Interviewer: The target is a bacterial CheW-like domain-containing protein, with the sequence MQEETKVTVIRISKRLFAVEIKFIREVLPLPKVTRLPNVEPQFYGVFNLRGRIIPLVDIAPVLGLGKQKVEDDFFVVICEVNGKISGLLTEKVLDMRILESELLRIPENDIEENMLPFISSVYKKGKSEPIFVLDMTAVFESSELNKYRFE

The starting binder is MKIILRLTKRKDGKVTGDFSFVYPDPKKGWKKEKSDLEITRKTKNEVIKQAKKLAEFLDYELIIE

Modelled complex:
């Protein structure tokens, strides 16, 4: 018996992605961000959320989709995975929906090779644009986000 | 890369932390640059906890002044 997949749909680099609700803490318009010196492209900066320092990341480079051109009308999806918290830069937050499990497919050759490790499934309903379900654990644990331990 | 946290106790008893970054400079050896990042929590330990999480996430050395 399969559980329903409850997600928030977001747009990154003109593509639709889904983040499972269980990982989402809050959605915000882009706040005032403190930029970090000498960081990789995926690290946009940090901001203060009610006394918590939240890292703000652009996962487009992690997915192999060049850095997003961040504009004032962007949003931040605050995610927490295994005790780690980060905000994901997104150009748009569309809606919350339930993805029918029978319409979820394993990613194959029809998506970019660099995205493959970070997509748990692809949702397609009829002729609609596909929605790529993010493997949030894989994203948060990616080597691209952990490079700061290199000396 | 280093993060310097400076702690200030407020009149209301809360503690504010502000952050500076330290990076190499060809002429001076190291340059310290104050950021606009500032957080306020009820206790000094709560502020330090936030700074430690940031430092761990970025793999930066944390210095507390």
């Amino acid at each position: 018996m399969q559980e329903e997949t409850k997600v928030t749909v977001i747009r990154i680099s003109k593509r639709l992605f889904a983040v499972e609700i269980k990982f989402i803490r809050e959605v915000l318009p882009l706040p005032k961000v403190t930029r970090l010196p000498n960081v990789e492209p995926q690290f946009y900066g940090v901001f203060n959320l009610r006394g918590r320092i939240i890292p703000l990341v652009d996962i487009a480079p992690v997915l192999g989709l060049g850095k997003q051109k961040v504009e004032d009308d962007f949003f931040v999806v605050i995610c927490e995975v295994n005790g780690k918290i980060s905000g994901l830069l997104t150009e748009k937050v569309l809606d919350m929906r339930i993805l029918e499990s029978e319409l979820l497919r394993i990613p194959e050759n029809d998506i970019e090779e660099n995205m493959l490790p970070f997509i748990s499934s692809v949702y397609k309903k009829g002729k609609s644009e596909p929605i790529f379900v993010l493997d949030m654990t894989a994203v948060f644990e990616s080597s691209e986000l952990n490079k700061y331990r290199f000396e | 890369m280093k993060i310097i946290l400076r702690l200030t106790k407020r009149k209301d008893g809360k503690v504010t932390g502000d952050f500076s970054f330290v990076y190499p400079d060809p002429k001076k050896g190291w340059k310290k640059e104050k950021s606009d990042l500032e957080i306020t929590r009820k206790t000094k330990n709560e502020v330090i906890k936030q700074a430690k999480k940031l430092a761990e996430f970025l793999d930066y050395e944390l210095i507390i002044e």

Designer: Every structure and binding effect discussed here is a computed prediction, with no laboratory measurement behind it.

Interviewer: If we introduce F21→I, D36→P and F57→M into the starting binder, our first reference, should we expect it to improve?

Designer: No, expect a large decline. In the reference, F21 packs against target L36 and P37, D36 hydrogen-bonds to target T34, and F57 rests on target F43 and P55. The variant has no reliable pose, so I cannot say which edit matters most.

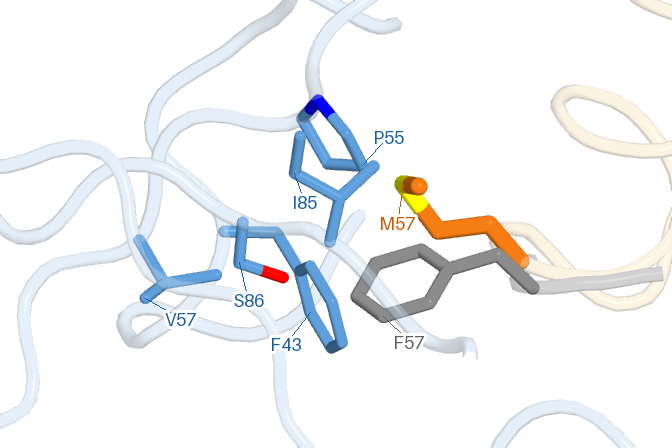
F57→M, overlaid on the reference pose near target F43 and P55, with the old side chain gray, the new one orange and target residues blue. Dashes in these pictures mark polar contacts in a single prediction; the discussion ignores those that don't recur across predictions.

Interviewer: Characterise the binding outcome of D36→Q, I39→F and T40→Y.

Designer: Binding is predicted to be badly impaired, with no convincing placement. Binder I39 normally fits against target N48, G51 and I53, while T40 only grazes G51. Two added rings may crowd that edge, though losing D36 could also contribute.

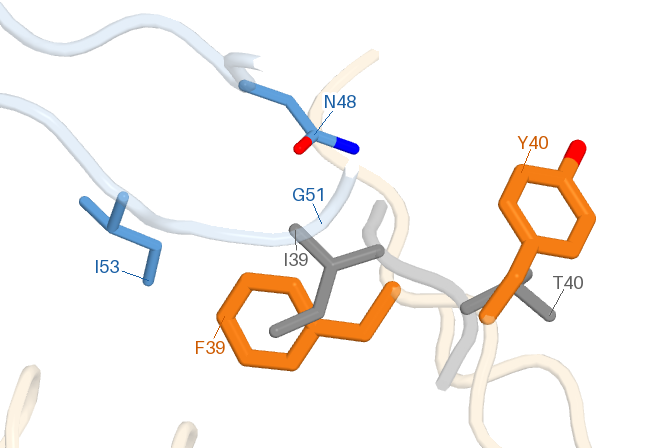
I39→F and T40→Y beside target N48, G51 and I53.

Interviewer: With F57→L alone, would you call the result a stronger or weaker binder?

Designer: Stronger, by prediction. On the binder's helix, leucine keeps the contacts with target F43 and P55 and adds Y148 and F150. The smaller hydrophobic side chain may let the target's aromatic tail settle closer. This becomes the reference.

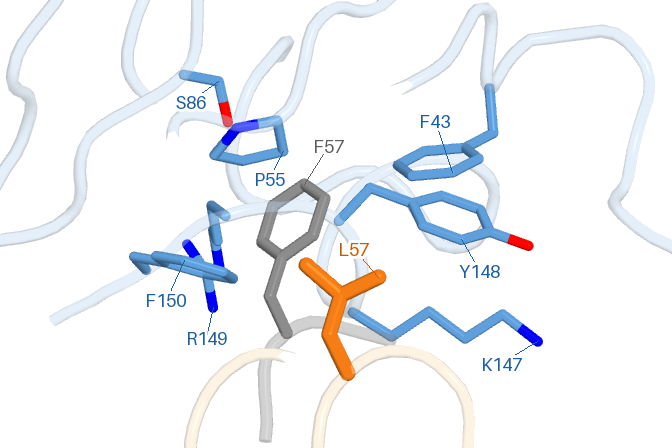
F57→L among target F43, P55, Y148 and F150.

Interviewer: Should we expect K53→F to improve on that?

Designer: No, expect no meaningful change. The binder's lysine lies against target F150, whereas phenylalanine touches target I53, P55 and E151. Meanwhile, binder D36 loses a salt bridge to target K32, so gains and losses may cancel. The reference stays.

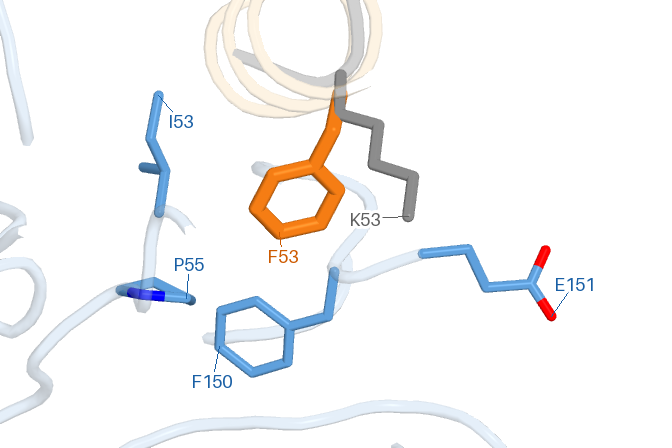
K53→F with target I53, P55, F150 and E151.

Interviewer: How does binding fare with Y23→K, R41→S and L58→F?

Designer: It is predicted to be impaired. Binder position 23 gives up its packing on target P37, and position 41 its hydrogen bond to the backbone of target G51. F58 adds target V39 and V46 to leucine's partners, L36 and F43, but binder L57 loses F43. Binder D36 also loses its salt bridge. The new packing apparently cannot repay these losses.

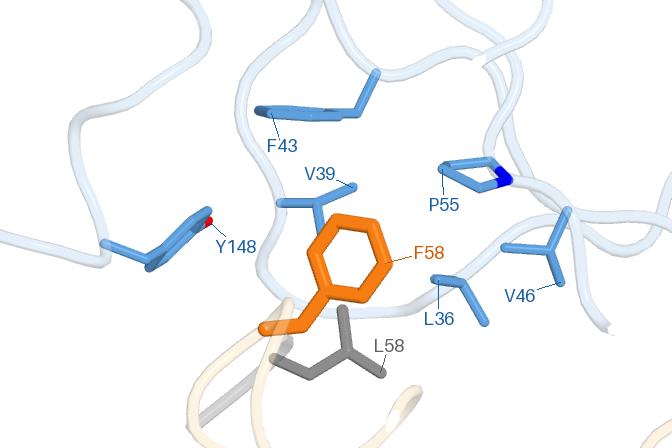
L58→F near target L36, V39, F43 and V46.

Interviewer: Would F19→A with R41→K make a stronger or weaker binder?

Designer: Much weaker in the prediction, which finds no dependable binding arrangement. Alanine removes the binder ring covering target I53. Lysine keeps arginine's charge but may not reproduce its hydrogen bond to target G51. Either could be responsible.

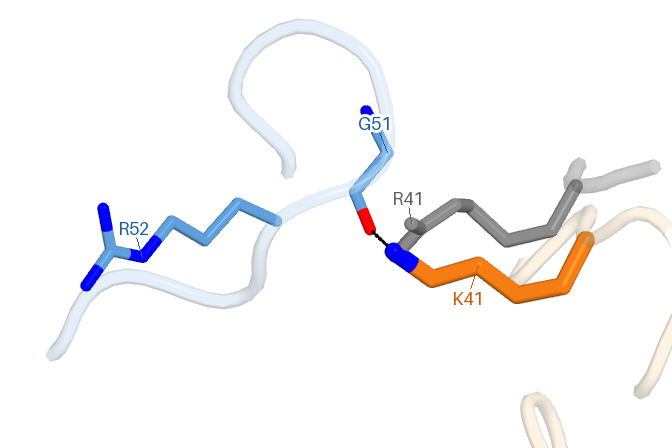
R41→K beside target G51 and R52.

Interviewer: If we introduce Q50→Y, should the binder improve?

Designer: No, expect a steep decline from this edit alone. Q50, on the binder's helix, packs against target R52 and I53 and hydrogen-bonds to the I53 backbone. With tyrosine the pose becomes uncertain, perhaps because a rigid ring cannot place a polar group where glutamine does.

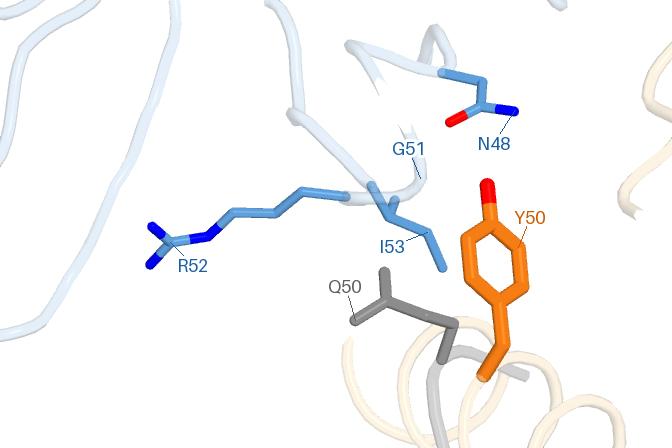
Q50→Y near target G51, R52 and I53.

Interviewer: Characterise the outcome of I39→Q, K53→Y and Y60→G.

Designer: Predicted binding is severely impaired, and no trustworthy complex emerges. The edits put a polar group into the packing against target I53, replace the lysine on target F150, and remove the tyrosine that hydrogen-bonds to the backbone of target P37. Their effects cannot be separated.

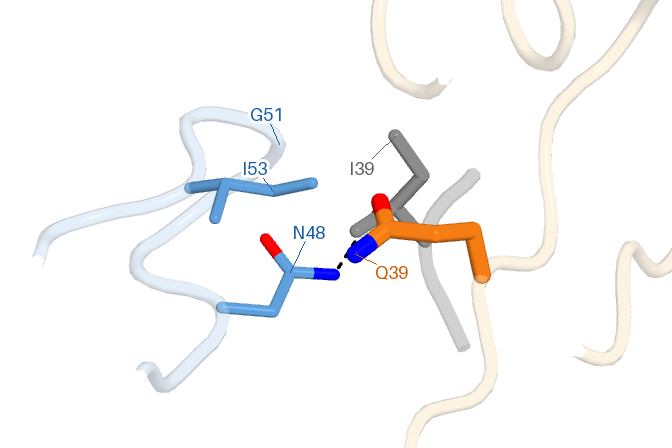
I39→Q facing target N48, G51 and I53.

Interviewer: Take L37→F with I39→L. Stronger or weaker?

Designer: Far weaker, as modelled, with no settled pose. Binder L37 sits on target T34 and V46, near the patch I39 covers. Both replacements remain hydrophobic, which suggests that shape matters along this stretch of the binder.

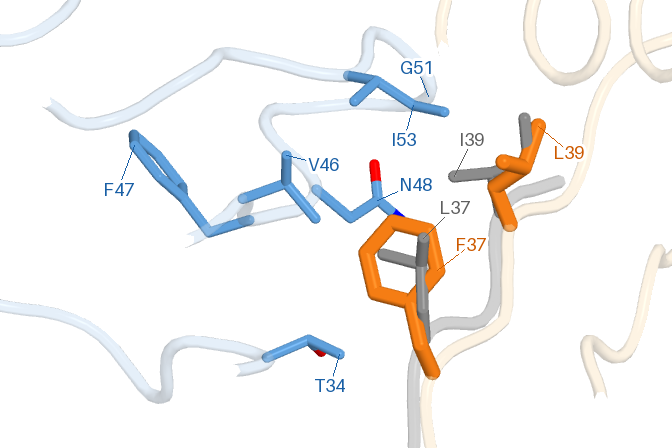
L37→F and I39→L with target T34, V46, N48 and I53.

Interviewer: Should we expect an improvement from I39→Y by itself?

Designer: No, expect a large drop. Isoleucine's fit against target N48, G51 and I53 gives way to an unresolved interface. This isolates position 39, and I infer that the site suits a compact side chain whose early branching also favors the binder's strand.

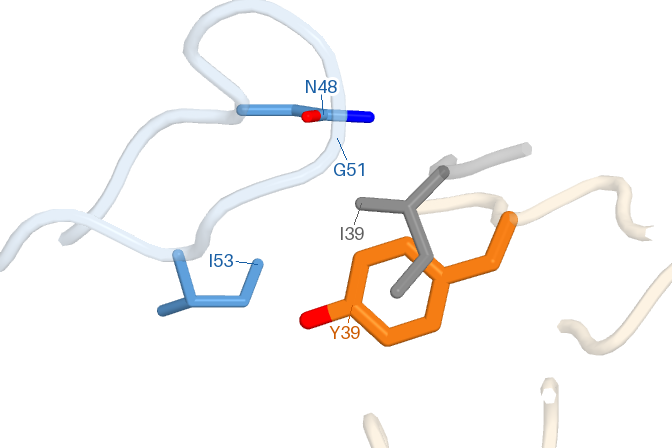
I39→Y next to target N48, G51 and I53.

Interviewer: What is the binding outcome of F21→N?

Designer: Heavily impaired binding is predicted. The binder's phenylalanine packs against target L36, whereas asparagine only brushes L36 and P37. Binder I39 also loses touch with target G51. A short polar side chain seems a poor cover for this hydrophobic loop.

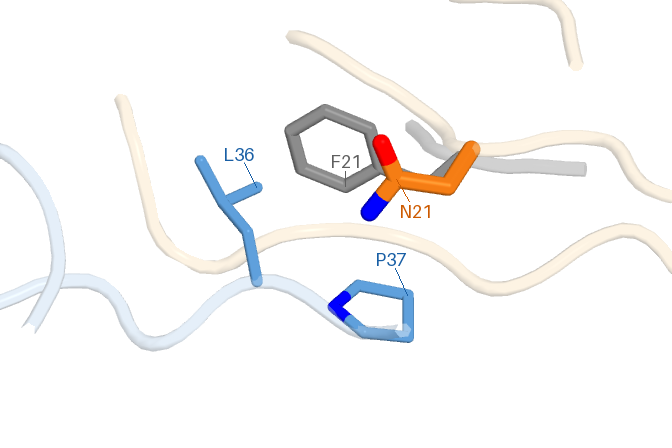
F21→N beside target L36 and P37.

Interviewer: Would you call the binder stronger or weaker with Y23→I and I39→N?

Designer: Much weaker, computationally, and its position on the target is unclear. The binder loses the ring that rests on target P37, and a polar amide replaces the isoleucine against target I53. Both changes plausibly cost hydrophobic packing.

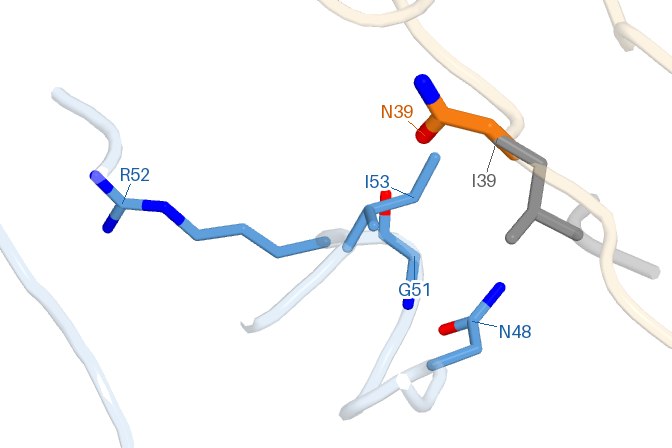
I39→N near target N48, G51, R52 and I53.

Interviewer: If we introduce F21→L, L54→R and L57→W, should we expect improvement?

Designer: No, expect a sharp decline, with no credible docking. The edits shrink the side chain on target L36, bring a charge to target I53, and add bulk where leucine meets target F43, P55, Y148 and F150. Any of these could disrupt the fit.

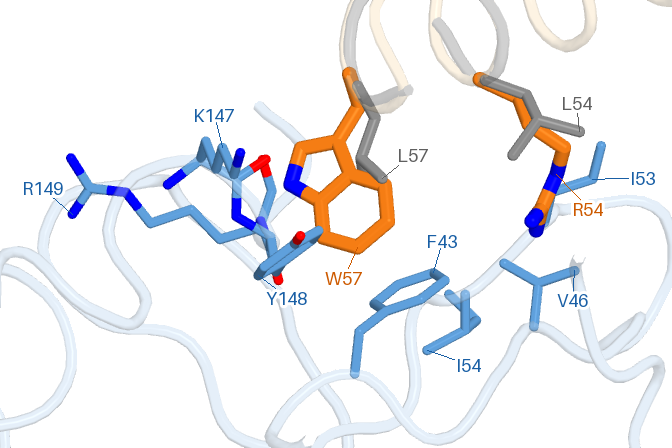
L57→W and L54→R, overlaid on the reference pose near target F43, I53 and Y148.

Interviewer: Characterise binding with F19→I and L54→V.

Designer: It is predicted to be greatly impaired, leaving the pose in doubt. Binder F19 and L54 both press on target I53, one from a strand and one from the helix. Shortening both may leave it poorly enclosed.

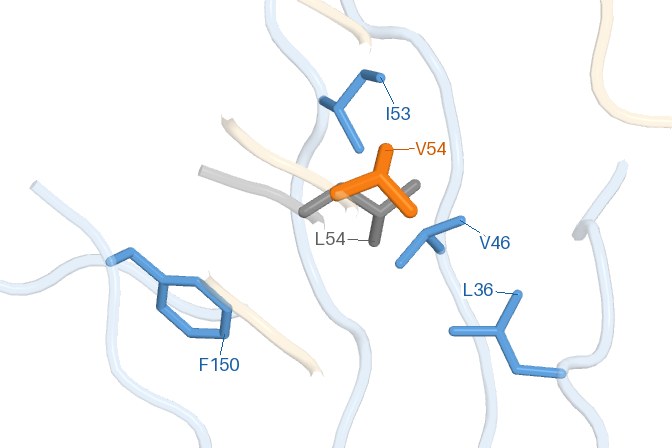
L54→V with target L36, V46 and I53.

Interviewer: With K53→F and E56→N together, is the binder stronger or weaker?

Designer: Much stronger, by prediction. Binder F53 keeps lysine's contact with target F150 and adds P55 and E151. E56 has no lasting partner, but N56 packs against target R149. Binder L57 gains a backbone-to-backbone hydrogen bond with R149, and L58 reaches target Y148. Since K53→F alone changes little, the gain seems to need N56, by itself or in partnership. Both edits enter the reference.

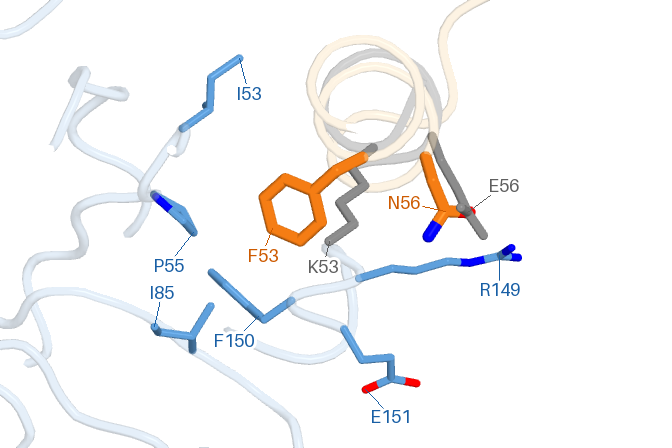
K53→F and E56→N near target P55, R149, F150 and E151.

Interviewer: Should I39→A, Q50→N and F53→N improve the binder?

Designer: No, expect a major decline. Binder A39 keeps only target I53, losing N48 and G51. N50 retains the hydrogen bond to the I53 backbone but leaves target R52. N53 hydrogen-bonds to the backbone of target E151 but leaves P55. Elsewhere, binder T40 gains a backbone hydrogen bond to G51, while D36 loses its bond to target T34. The new bonds apparently cannot make up for the lost contacts.

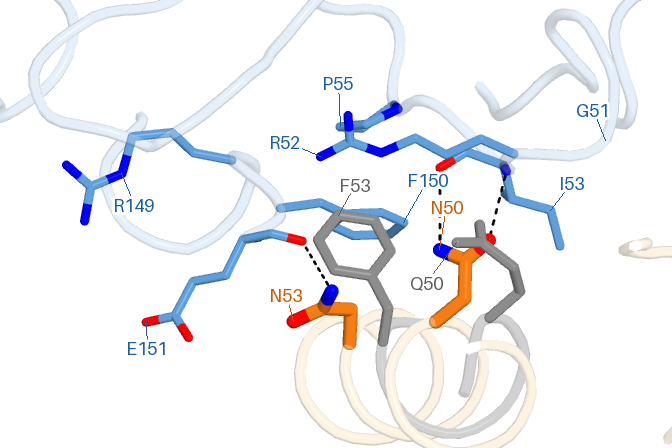
F53→N and Q50→N with target R52, I53, P55 and E151.

Interviewer: What is the outcome of P24→L, Q50→E and I63→V?

Designer: Improved binding is predicted. Binder P24 hardly reaches target N38, whereas L24 makes a backbone hydrogen bond to it, perhaps helped by the backbone NH that proline lacks. Binder M1 loses its contact there. E50 keeps glutamine's interactions and adds a salt bridge to target R52. Position 63 has no steady target contact either way. No edit is isolated, and all three join the reference.

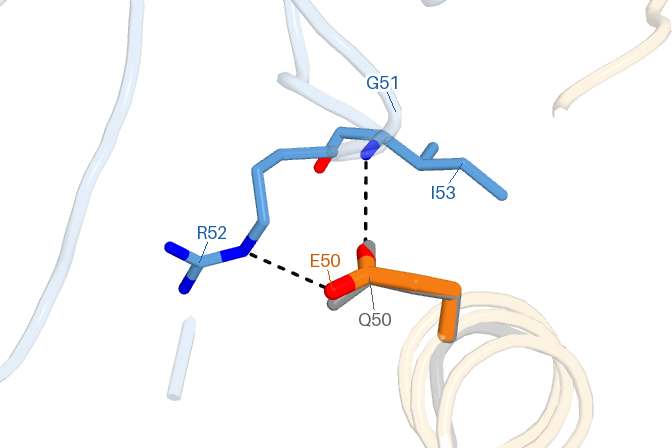
Q50→E beside target G51, R52 and I53.

Interviewer: Would D36→E with E50→R give a stronger or weaker binder?

Designer: Far weaker in the model, with no clear bound arrangement. Arginine replaces the salt bridge to target R52 with a like charge. Glutamate lengthens the binder side chain that pairs with target K32 and hydrogen-bonds to T34. Repulsion is a plausible cause, but the altered reach may matter too.

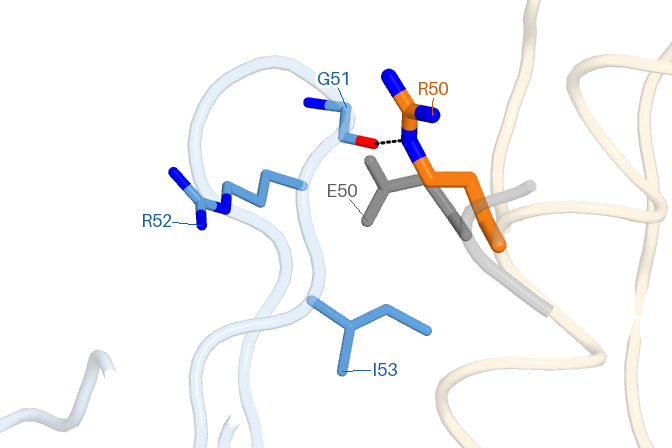
E50→R near target G51, R52 and I53.

Interviewer: Which design comes out best overall?

Designer: The one carrying P24→L, Q50→E, K53→F, E56→N, F57→L and I63→V. It is predicted to bind far better than the start, with a confidently modelled interface. Its sequence is MKIILRLTKRKDGKVTGDFSFVYLDPKKGWKKEKSDLEITRKTKNEVIKEAKFLANLLDYELVIE

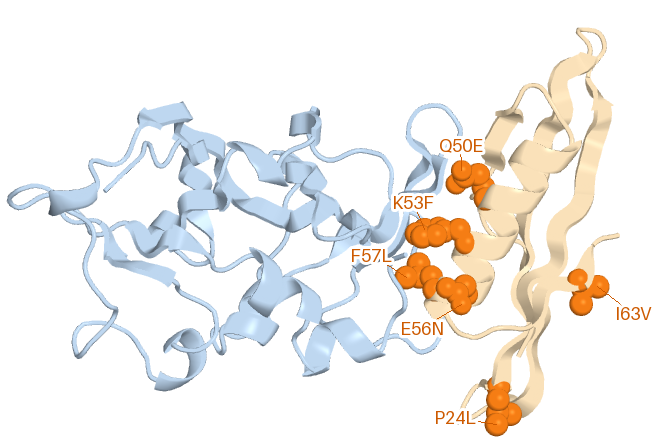
The final complex, with the target pale blue, the binder pale orange and side chains that differ from the start as orange spheres.

Interviewer: What does this target want from a binder?

Designer: The predictions favor closely fitted hydrophobic packing. Binder F19, I39 and L54 surround target I53, F21 and Y23 cover the target's L36–P37 loop, and L37 meets target T34 and V46. Along the helix, they favor leucine over phenylalanine at 57, with F53, N56 and L58 helping to hold the target's tail from Y148 to E151.

The favored designs also pair binder D36 with target K32 and T34, and E50 with target R52 and the I53 backbone. Binder R41 bonds to the backbone of target G51, while L24 and E38 use their own backbones to reach target N38 and N48.

The clearest things to avoid, from single edits, are tyrosine at binder positions 39 or 50 and asparagine at 21. Combined edits also caution against a positive charge facing target R52, smaller side chains around target I53, and any replacement for the binder's isoleucine at 39.